# Nanobody design against a VapC family toxin

The target was a bacterial VapC family toxin from a type II toxin-antitoxin system.

Target sequence: MYNLRYLLDTHALLWLIDDSTLLGTAVKEVYLDEDNIIFLSMASIWEIAIKKSGKKLQIPGSLSEFVTNHVRGNKIDLMPIELNHLYQLENLMFNHKDPFDRLIISQAIAENIPVLSKDKAFDDYPVERVW

Starting nanobody (VHH), numbered sequentially along the chain: EVQLVESGGGLVQPGGSLTLSCAASGFIFSSAKMAWYRQAPGKKRELVAGISTLGNIEYMDSVKGRFTISRDNAKNSVYLQMNSLRAEDTAVYYCAAKVRRDRRLSHYWGQGTLVTVSS

Predicted structure:
Amino acid sequence: MYNLRYLLDTHALLWLIDDSTLLGTAVKEVYLDEDNIIFLSMASIWEIAIKKSGKKLQIPGSLSEFVTNHVRGNKIDLMPIELNHLYQLENLMFNHKDPFDRLIISQAIAENIPVLSKDKAFDDYPVERVW
Amino acid sequence: EVQLVESGGGLVQPGGSLTLSCAASGFIFSSAKMAWYRQAPGKKRELVAGISTLGNIEYMDSVKGRFTISRDNAKNSVYLQMNSLRAEDTAVYYCAAKVRRDRRLSHYWGQGTLVTVSS
């Protein structure tokens, strides 16, 4: 029953890394169940790279160290961007403008998995949101 | 084996300054949330200052503006600069680490270093 697949959004990842009190209780439970497979989109890595380059996000050390220590070191699997994800994005309703979130939503729809996100705007799409 | 070793405690007059250091080993330091706690005799242990893996800092209200936490990931060390010390700051100060690995969160404590503020 609990051997499910989940997709983190970018903010959920950052709050998880920081052990933030803002992290949703259901997300903590999902994450701590080692039978669950937790994915992070390459779109989130791209977003972090852009924000680090533009000085809008501070992360210690290199992006490579960040991925090694905080993503892979915590058994979070990277989800590459595939053509079927982009085909889904092409047809996605335009309910909000963040291109990274729109790609993450498209991947979640295409892969038929819930998204771990605080953002209630995700509820406007055919995805299950967990928080 | 995880080790957190505090140093820099001592006797200081009111209004004085001290710098506490904590040298860490046995875990990936850059992946840890680091903190200083203190415990006065007969009191509960309380958070003084914390610095997250991403560099976010928090302080207890009574030390804001007087204490500064910092970390040096290259030296596996966390520091607490304590200025304008008061008698109420007298306590044993503990270095603490929260380390997440393989999704699990582990907590580690140092042995403590005594800070005494008195005339």

All structures and binding changes described here were predicted by computation, and none was measured.

## Round 1: T53->K

Taken alone, T53->K was predicted to bind less tightly than the starting design, which remained the incumbent. In CDR2, T53 had rested against target I17 and H70. Lysine kept both contacts and added a hydrogen bond to the I17 backbone, but CDR3 lost contacts with target N74 and I38. A long, charged side chain may have fitted here only by shifting the binder.

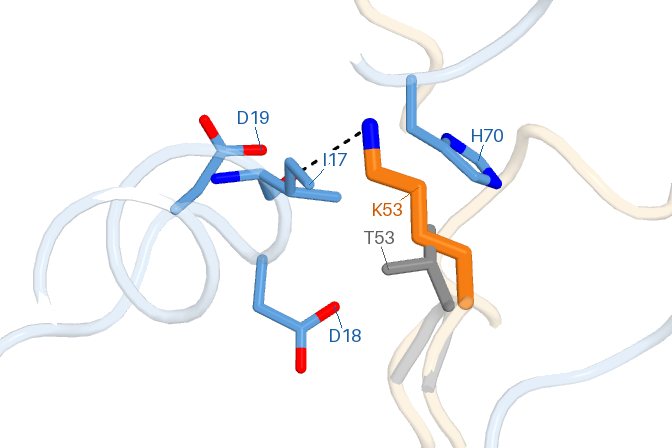
T53->K near target I17, D18, D19 and H70, with the old side chain gray, the new one orange and target residues blue. The close-ups each come from a single predicted structure, whose polar contacts are dashed; the text goes by what most predictions agree on, which may be fewer bonds.

## Round 2: R101->Y

Once R101->Y was in the sequence, expected affinity was about the same, and the incumbent stayed. At this CDR3 position, arginine had only grazed target N69, G73 and N74, and tyrosine likewise skimmed the last two. Binder D102 gained a salt bridge to target K75, with no evident net benefit.

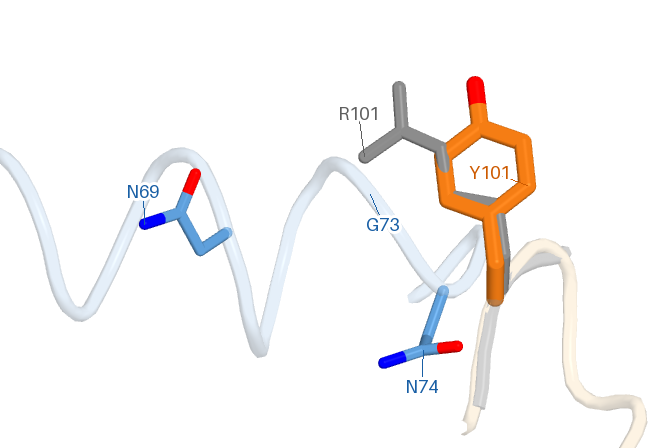
R101->Y beside target N69, G73 and N74.

## Round 3: T53->L + R100->L

For T53->L + R100->L, the predicted outcome was a gain of affinity, and the variant became the incumbent. L53 still lay against target I17 and H70, and added packing and a backbone hydrogen bond with target D18. In CDR3, L100 gave up arginine's salt bridge to target D19 but reached target L16 while staying against Y31 and N74.

Binder S31 and R101 gained hydrogen bonds to target H70 and N74 respectively, while binder L54 left target I17. Nonpolar side chains plausibly suited this partly hydrophobic surface, though neither replacement could be credited separately.

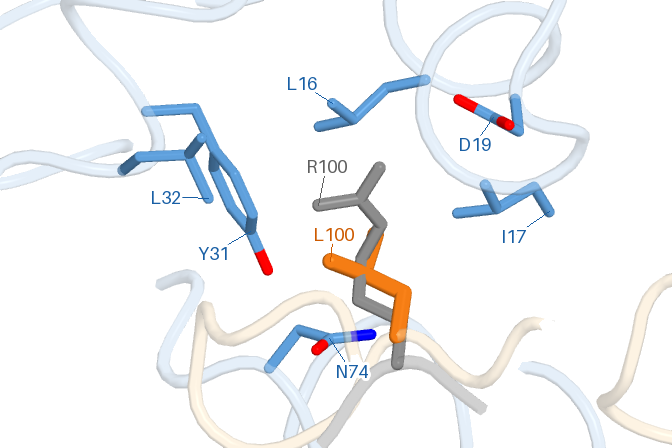
R100->L among target L16, I17, D19, Y31, L32 and N74.

## Round 4: S52->R + N56->K

Modelling of S52->R + N56->K indicated impaired binding, and the pair was dropped. Both original CDR2 residues had hydrogen-bonded to target D18. R52 merely leaned on it, K56 hardly reached it, and binder R103 lost its bond to the backbone of target K75. Neither new positive charge formed a salt bridge, suggesting that short, well-placed donors served this aspartate better.

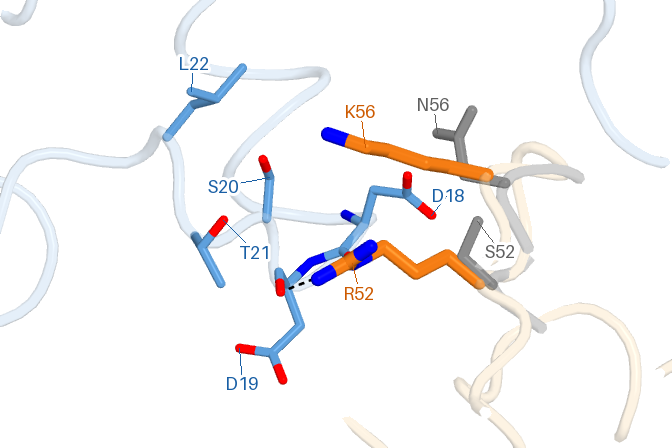
S52->R + N56->K near target D18, D19, S20, T21 and L22.

## Round 5: R101->W

By itself, R101->W was expected to bind about as tightly as the incumbent, and it was not kept. Tryptophan preserved the backbone hydrogen bond to target N74 and added packing against target N69 and G73. The extra contact brought no clear advantage in this sequence.

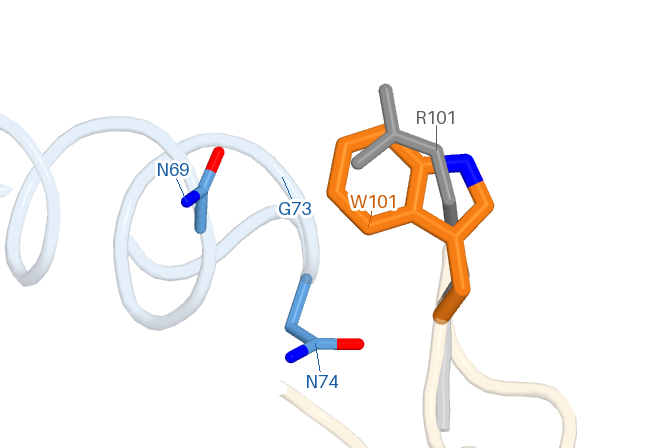
R101->W beside target N69, G73 and N74.

## Round 6: R103->A + L105->V

With R103->A + L105->V in CDR3, computed affinity was far lower, so the incumbent stood. R103 had hydrogen-bonded to the backbone of target D33, N36 and K75. Alanine touched target Y31 and L32 and bonded to Y31 through its own backbone, but could not replace that network. V105 lost leucine's faint contact with target D19 and K28, and binder R104 lost a salt bridge to target E34. Removing the arginine, which can donate to several carbonyls at once, was the likelier cause, although it was not tested alone.

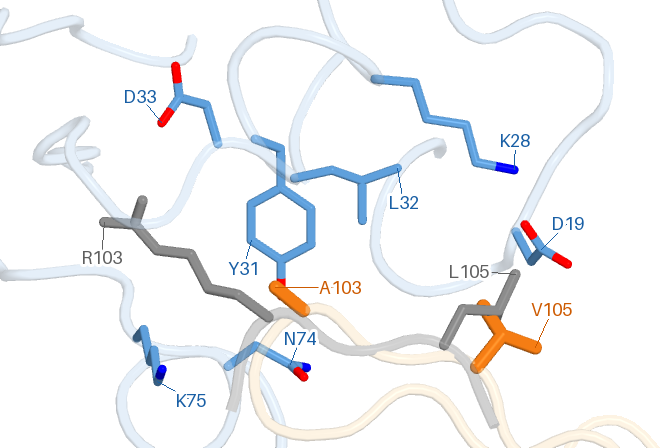
R103->A + L105->V with target D19, K28, Y31, L32, D33, N74 and K75.

## Round 7: S52->H + L105->D

The prediction for S52->H + L105->D was a loss of affinity, and neither was carried forward. Serine's hydrogen bond to target D18 gave way to histidine packing on that residue and bonding to its backbone. D105 turned a marginal contact into a salt bridge with target K28. Binder K98 settled against target D19, while binder L53 came off target I17. Bulk at position 52 may have cost more than the salt bridge returned.

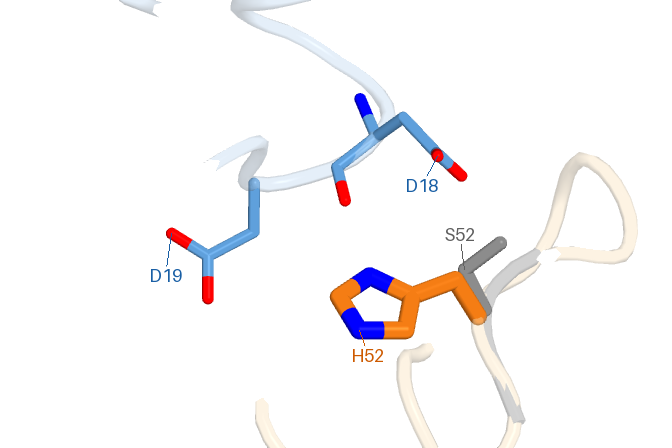
S52->H next to target D18 and D19.

## Round 8: L54->N

For L54->N, the model gave weaker binding, and the incumbent was retained. This CDR2 leucine had nestled against target L14, D18 and I59. Asparagine kept only the D18 contacts, including the backbone hydrogen bond. Binder S31 also lost its bond to target H70, and binder L100 its packing on target N74. A polar amide was probably a poor substitute beside two aliphatic target residues.

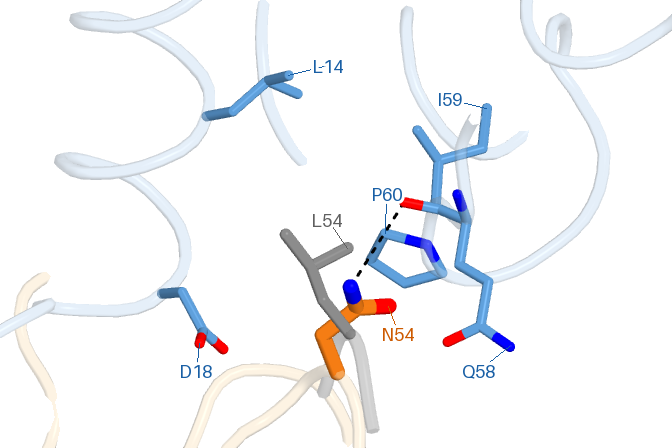
L54->N among target L14, D18, Q58, I59 and P60.

## Round 9: S52->Y + L100->I

The S52->Y + L100->I variant was predicted to bind far less tightly than the incumbent and was discarded. Y52 lay against target D18 without serine's hydrogen bond, and binder N56 lost its bond to D18 too. I100 only brushed target L16, Y31 and N74, where leucine had packed, and the bonds of binder R101 and R103 were partly lost or rearranged. Crowding by the ring, isoleucine's branching near the backbone, or both could have been responsible.

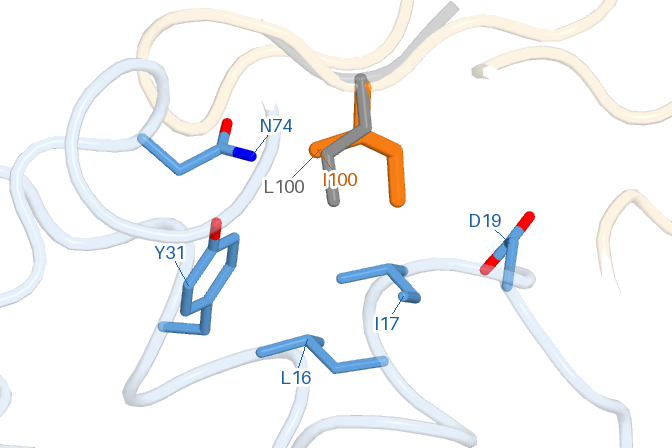
L100->I among target L16, I17, D19, Y31 and N74.

## Round 10: K33->F

Once K33->F was introduced in CDR1, modelled affinity was lower, so lysine stayed. It had donated a hydrogen bond to the backbone of target D19. The phenylalanine ring, which has no donor, made only glancing contact with target D18, and binder D102 lost its backbone bond to target N74. The missing bonds probably accounted for the decline.

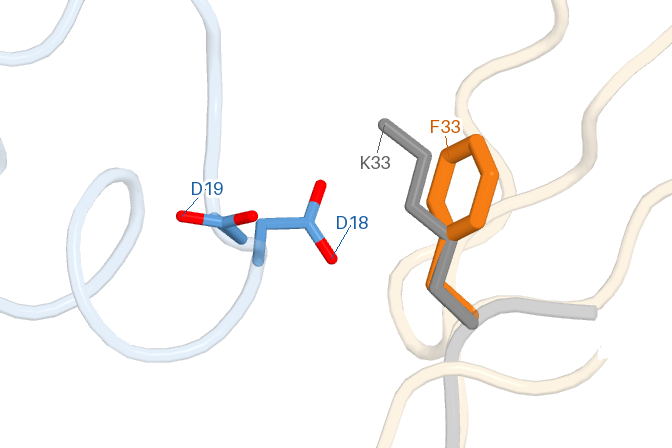
K33->F near target D18 and D19.

## Round 11: K98->R + R101->W

For K98->R + R101->W, the predicted outcome was essentially no change in affinity, and the incumbent held. In CDR3, R98 reproduced lysine's salt bridge to target D19 but sat near the positive charge of target K28. W101 again added packing on target N69 and G73. Binder L105 gained contact with target D19 as binder L53 lost target I17, so small gains and losses may have cancelled.

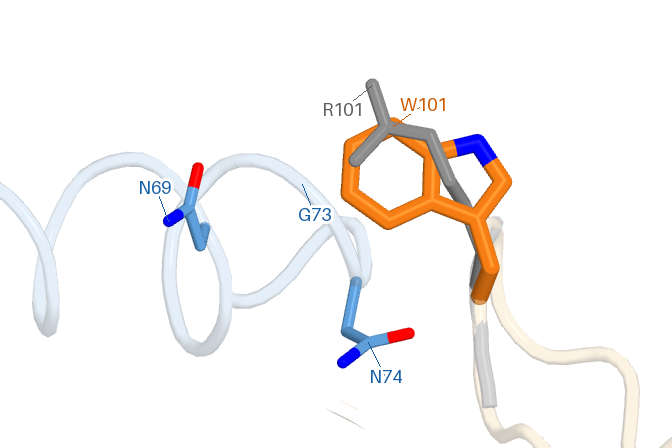
R101->W with target N69, G73 and N74.

## Round 12: S31->N + D102->G

Modelling of S31->N + D102->G indicated improved binding, making this variant the incumbent. In CDR1, N31 lost serine's hydrogen bond to target H70. In CDR3, G102 kept the backbone bond to target N74 and exchanged one with target G73 for one with target Y31.

Binder R101 switched its bonding from target N74 to the N69 backbone, binder L100 traded target N74 for D19, and binder L54 reached target P60. Glycine's flexibility may have let CDR3 settle more favorably, but the two effects were not separated.

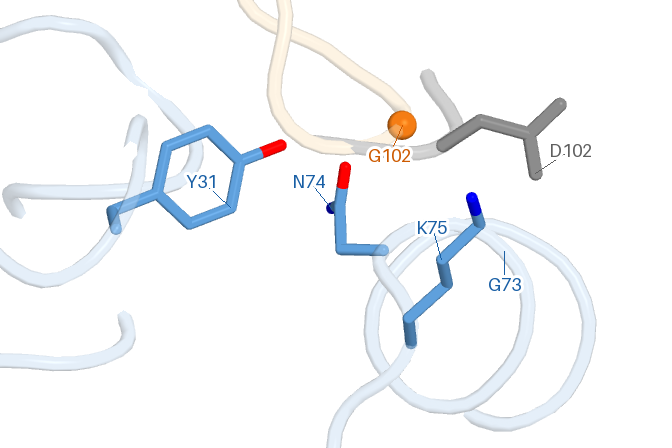
D102->G beside target Y31, G73, N74 and K75.

## Round 13: R101->W

On its own, R101->W was predicted to bind more tightly than the incumbent, and it was adopted. Like arginine, tryptophan bonded to the backbone of target N69. It added another hydrogen bond to N69, a backbone bond to target Y31 and packing on target G73. Binder R103 gained contact with target N74, while binder L100 left target L16.

The same replacement had been neutral in round 5. The round 12 changes, perhaps the adjacent glycine, apparently allowed tryptophan to make bonds it had not made before.

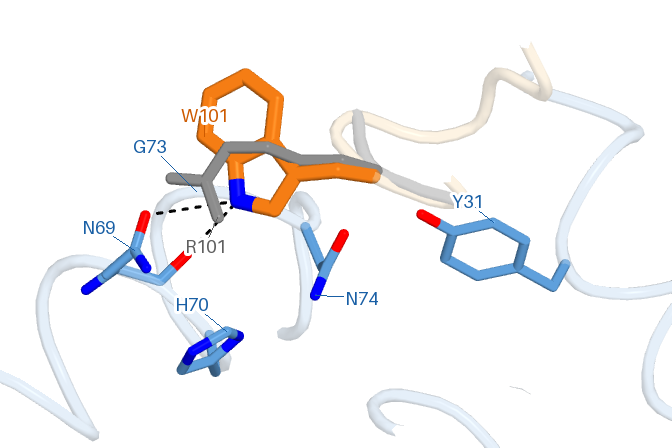
R101->W among target Y31, N69, H70, G73 and N74.

## Round 14: L53->V

With L53->V in place, expected affinity was higher, and valine was carried forward. It kept the contact with target I17 and the backbone bond to target D18, but no longer packed against D18 or target H70. Binder S52 now pressed on D18, and binder L54 moved from target P60 to L14. A compact nonpolar residue may have let its neighbors seat better, which would also fit lysine's poor showing here.

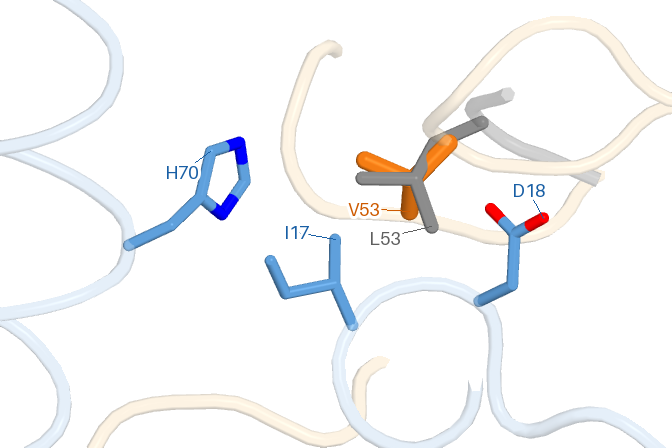
L53->V near target I17, D18 and H70.

## Round 15: K98->R

The prediction for K98->R was about the same affinity, so lysine was retained. Both residues formed a salt bridge with target D19 and lay close to the like charge of target K28. The shape of the positive group seemed to matter little.

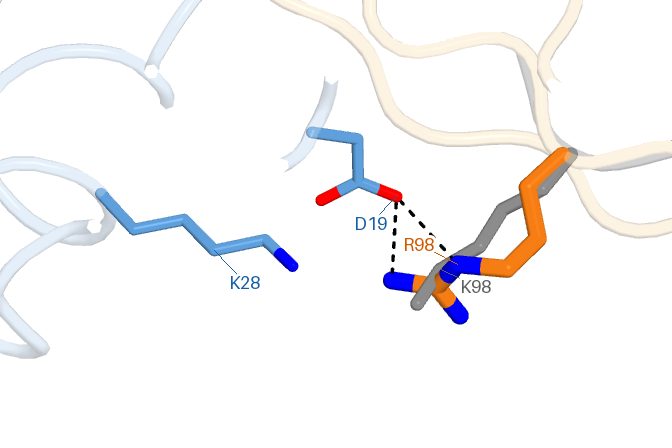
K98->R with target D19 and K28.

## Round 16: N56->Y

For N56->Y, the model gave greatly impaired binding, and the incumbent was kept. Tyrosine lost asparagine's hydrogen bond to target D18 and scarcely met that residue. Binder K33 lost its bond to target D19, and binder L100 its contact with target K28, while binder N31 and W101 adjusted around target N69 and H70. The large ring probably disrupted the polar contacts around D18, consistent with the loss of the same bond in round 4.

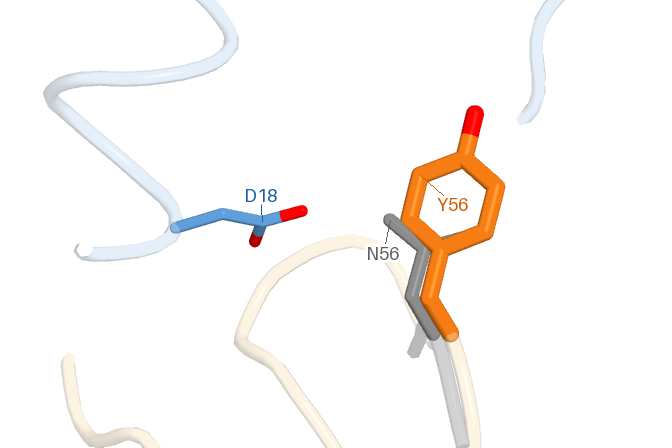
N56->Y beside target D18.

## What the predictions favor

The best design emerged in round 14 and was predicted to bind far better than the start, with a confidently modelled interface. It carried S31->N + T53->V + R100->L + R101->W + D102->G.

Final sequence: EVQLVESGGGLVQPGGSLTLSCAASGFIFSNAKMAWYRQAPGKKRELVAGISVLGNIEYMDSVKGRFTISRDNAKNSVYLQMNSLRAEDTAVYYCAAKVLWGRRLSHYWGQGTLVTVSS

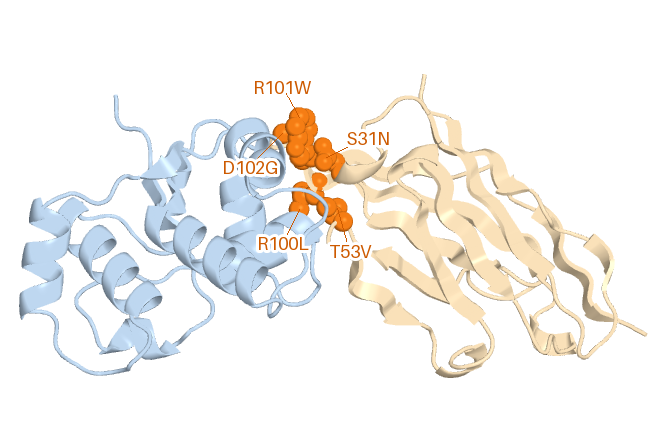
The final complex, with the target pale blue, the binder pale orange and side chains that differ from the start as orange spheres.

Around target D18, the predictions favored short hydrogen-bonding side chains at binder positions 52 and 56. Target D19 took a backbone hydrogen bond from binder K33 and a salt bridge from either lysine or arginine at 98. The hydrophobic patch of target L14, I17 and I59 was best served by a compact valine at 53 and leucine at 54.

In CDR3, the favored arrangement placed leucine at 100 against target Y31, tryptophan at 101 against target N69 and G73, and arginine at 103 bonded to the target backbone. The tryptophan helped only once binder G102 and N31 were present.

The predictions argued against bulky residues at 52 or 56, lysine at 53, a polar residue at 54 and phenylalanine at 33. On evidence from paired replacements only, they also disfavored isoleucine at 100 and shortening R103. Added charge gave no predicted gain in variants that disturbed the existing hydrogen bonds.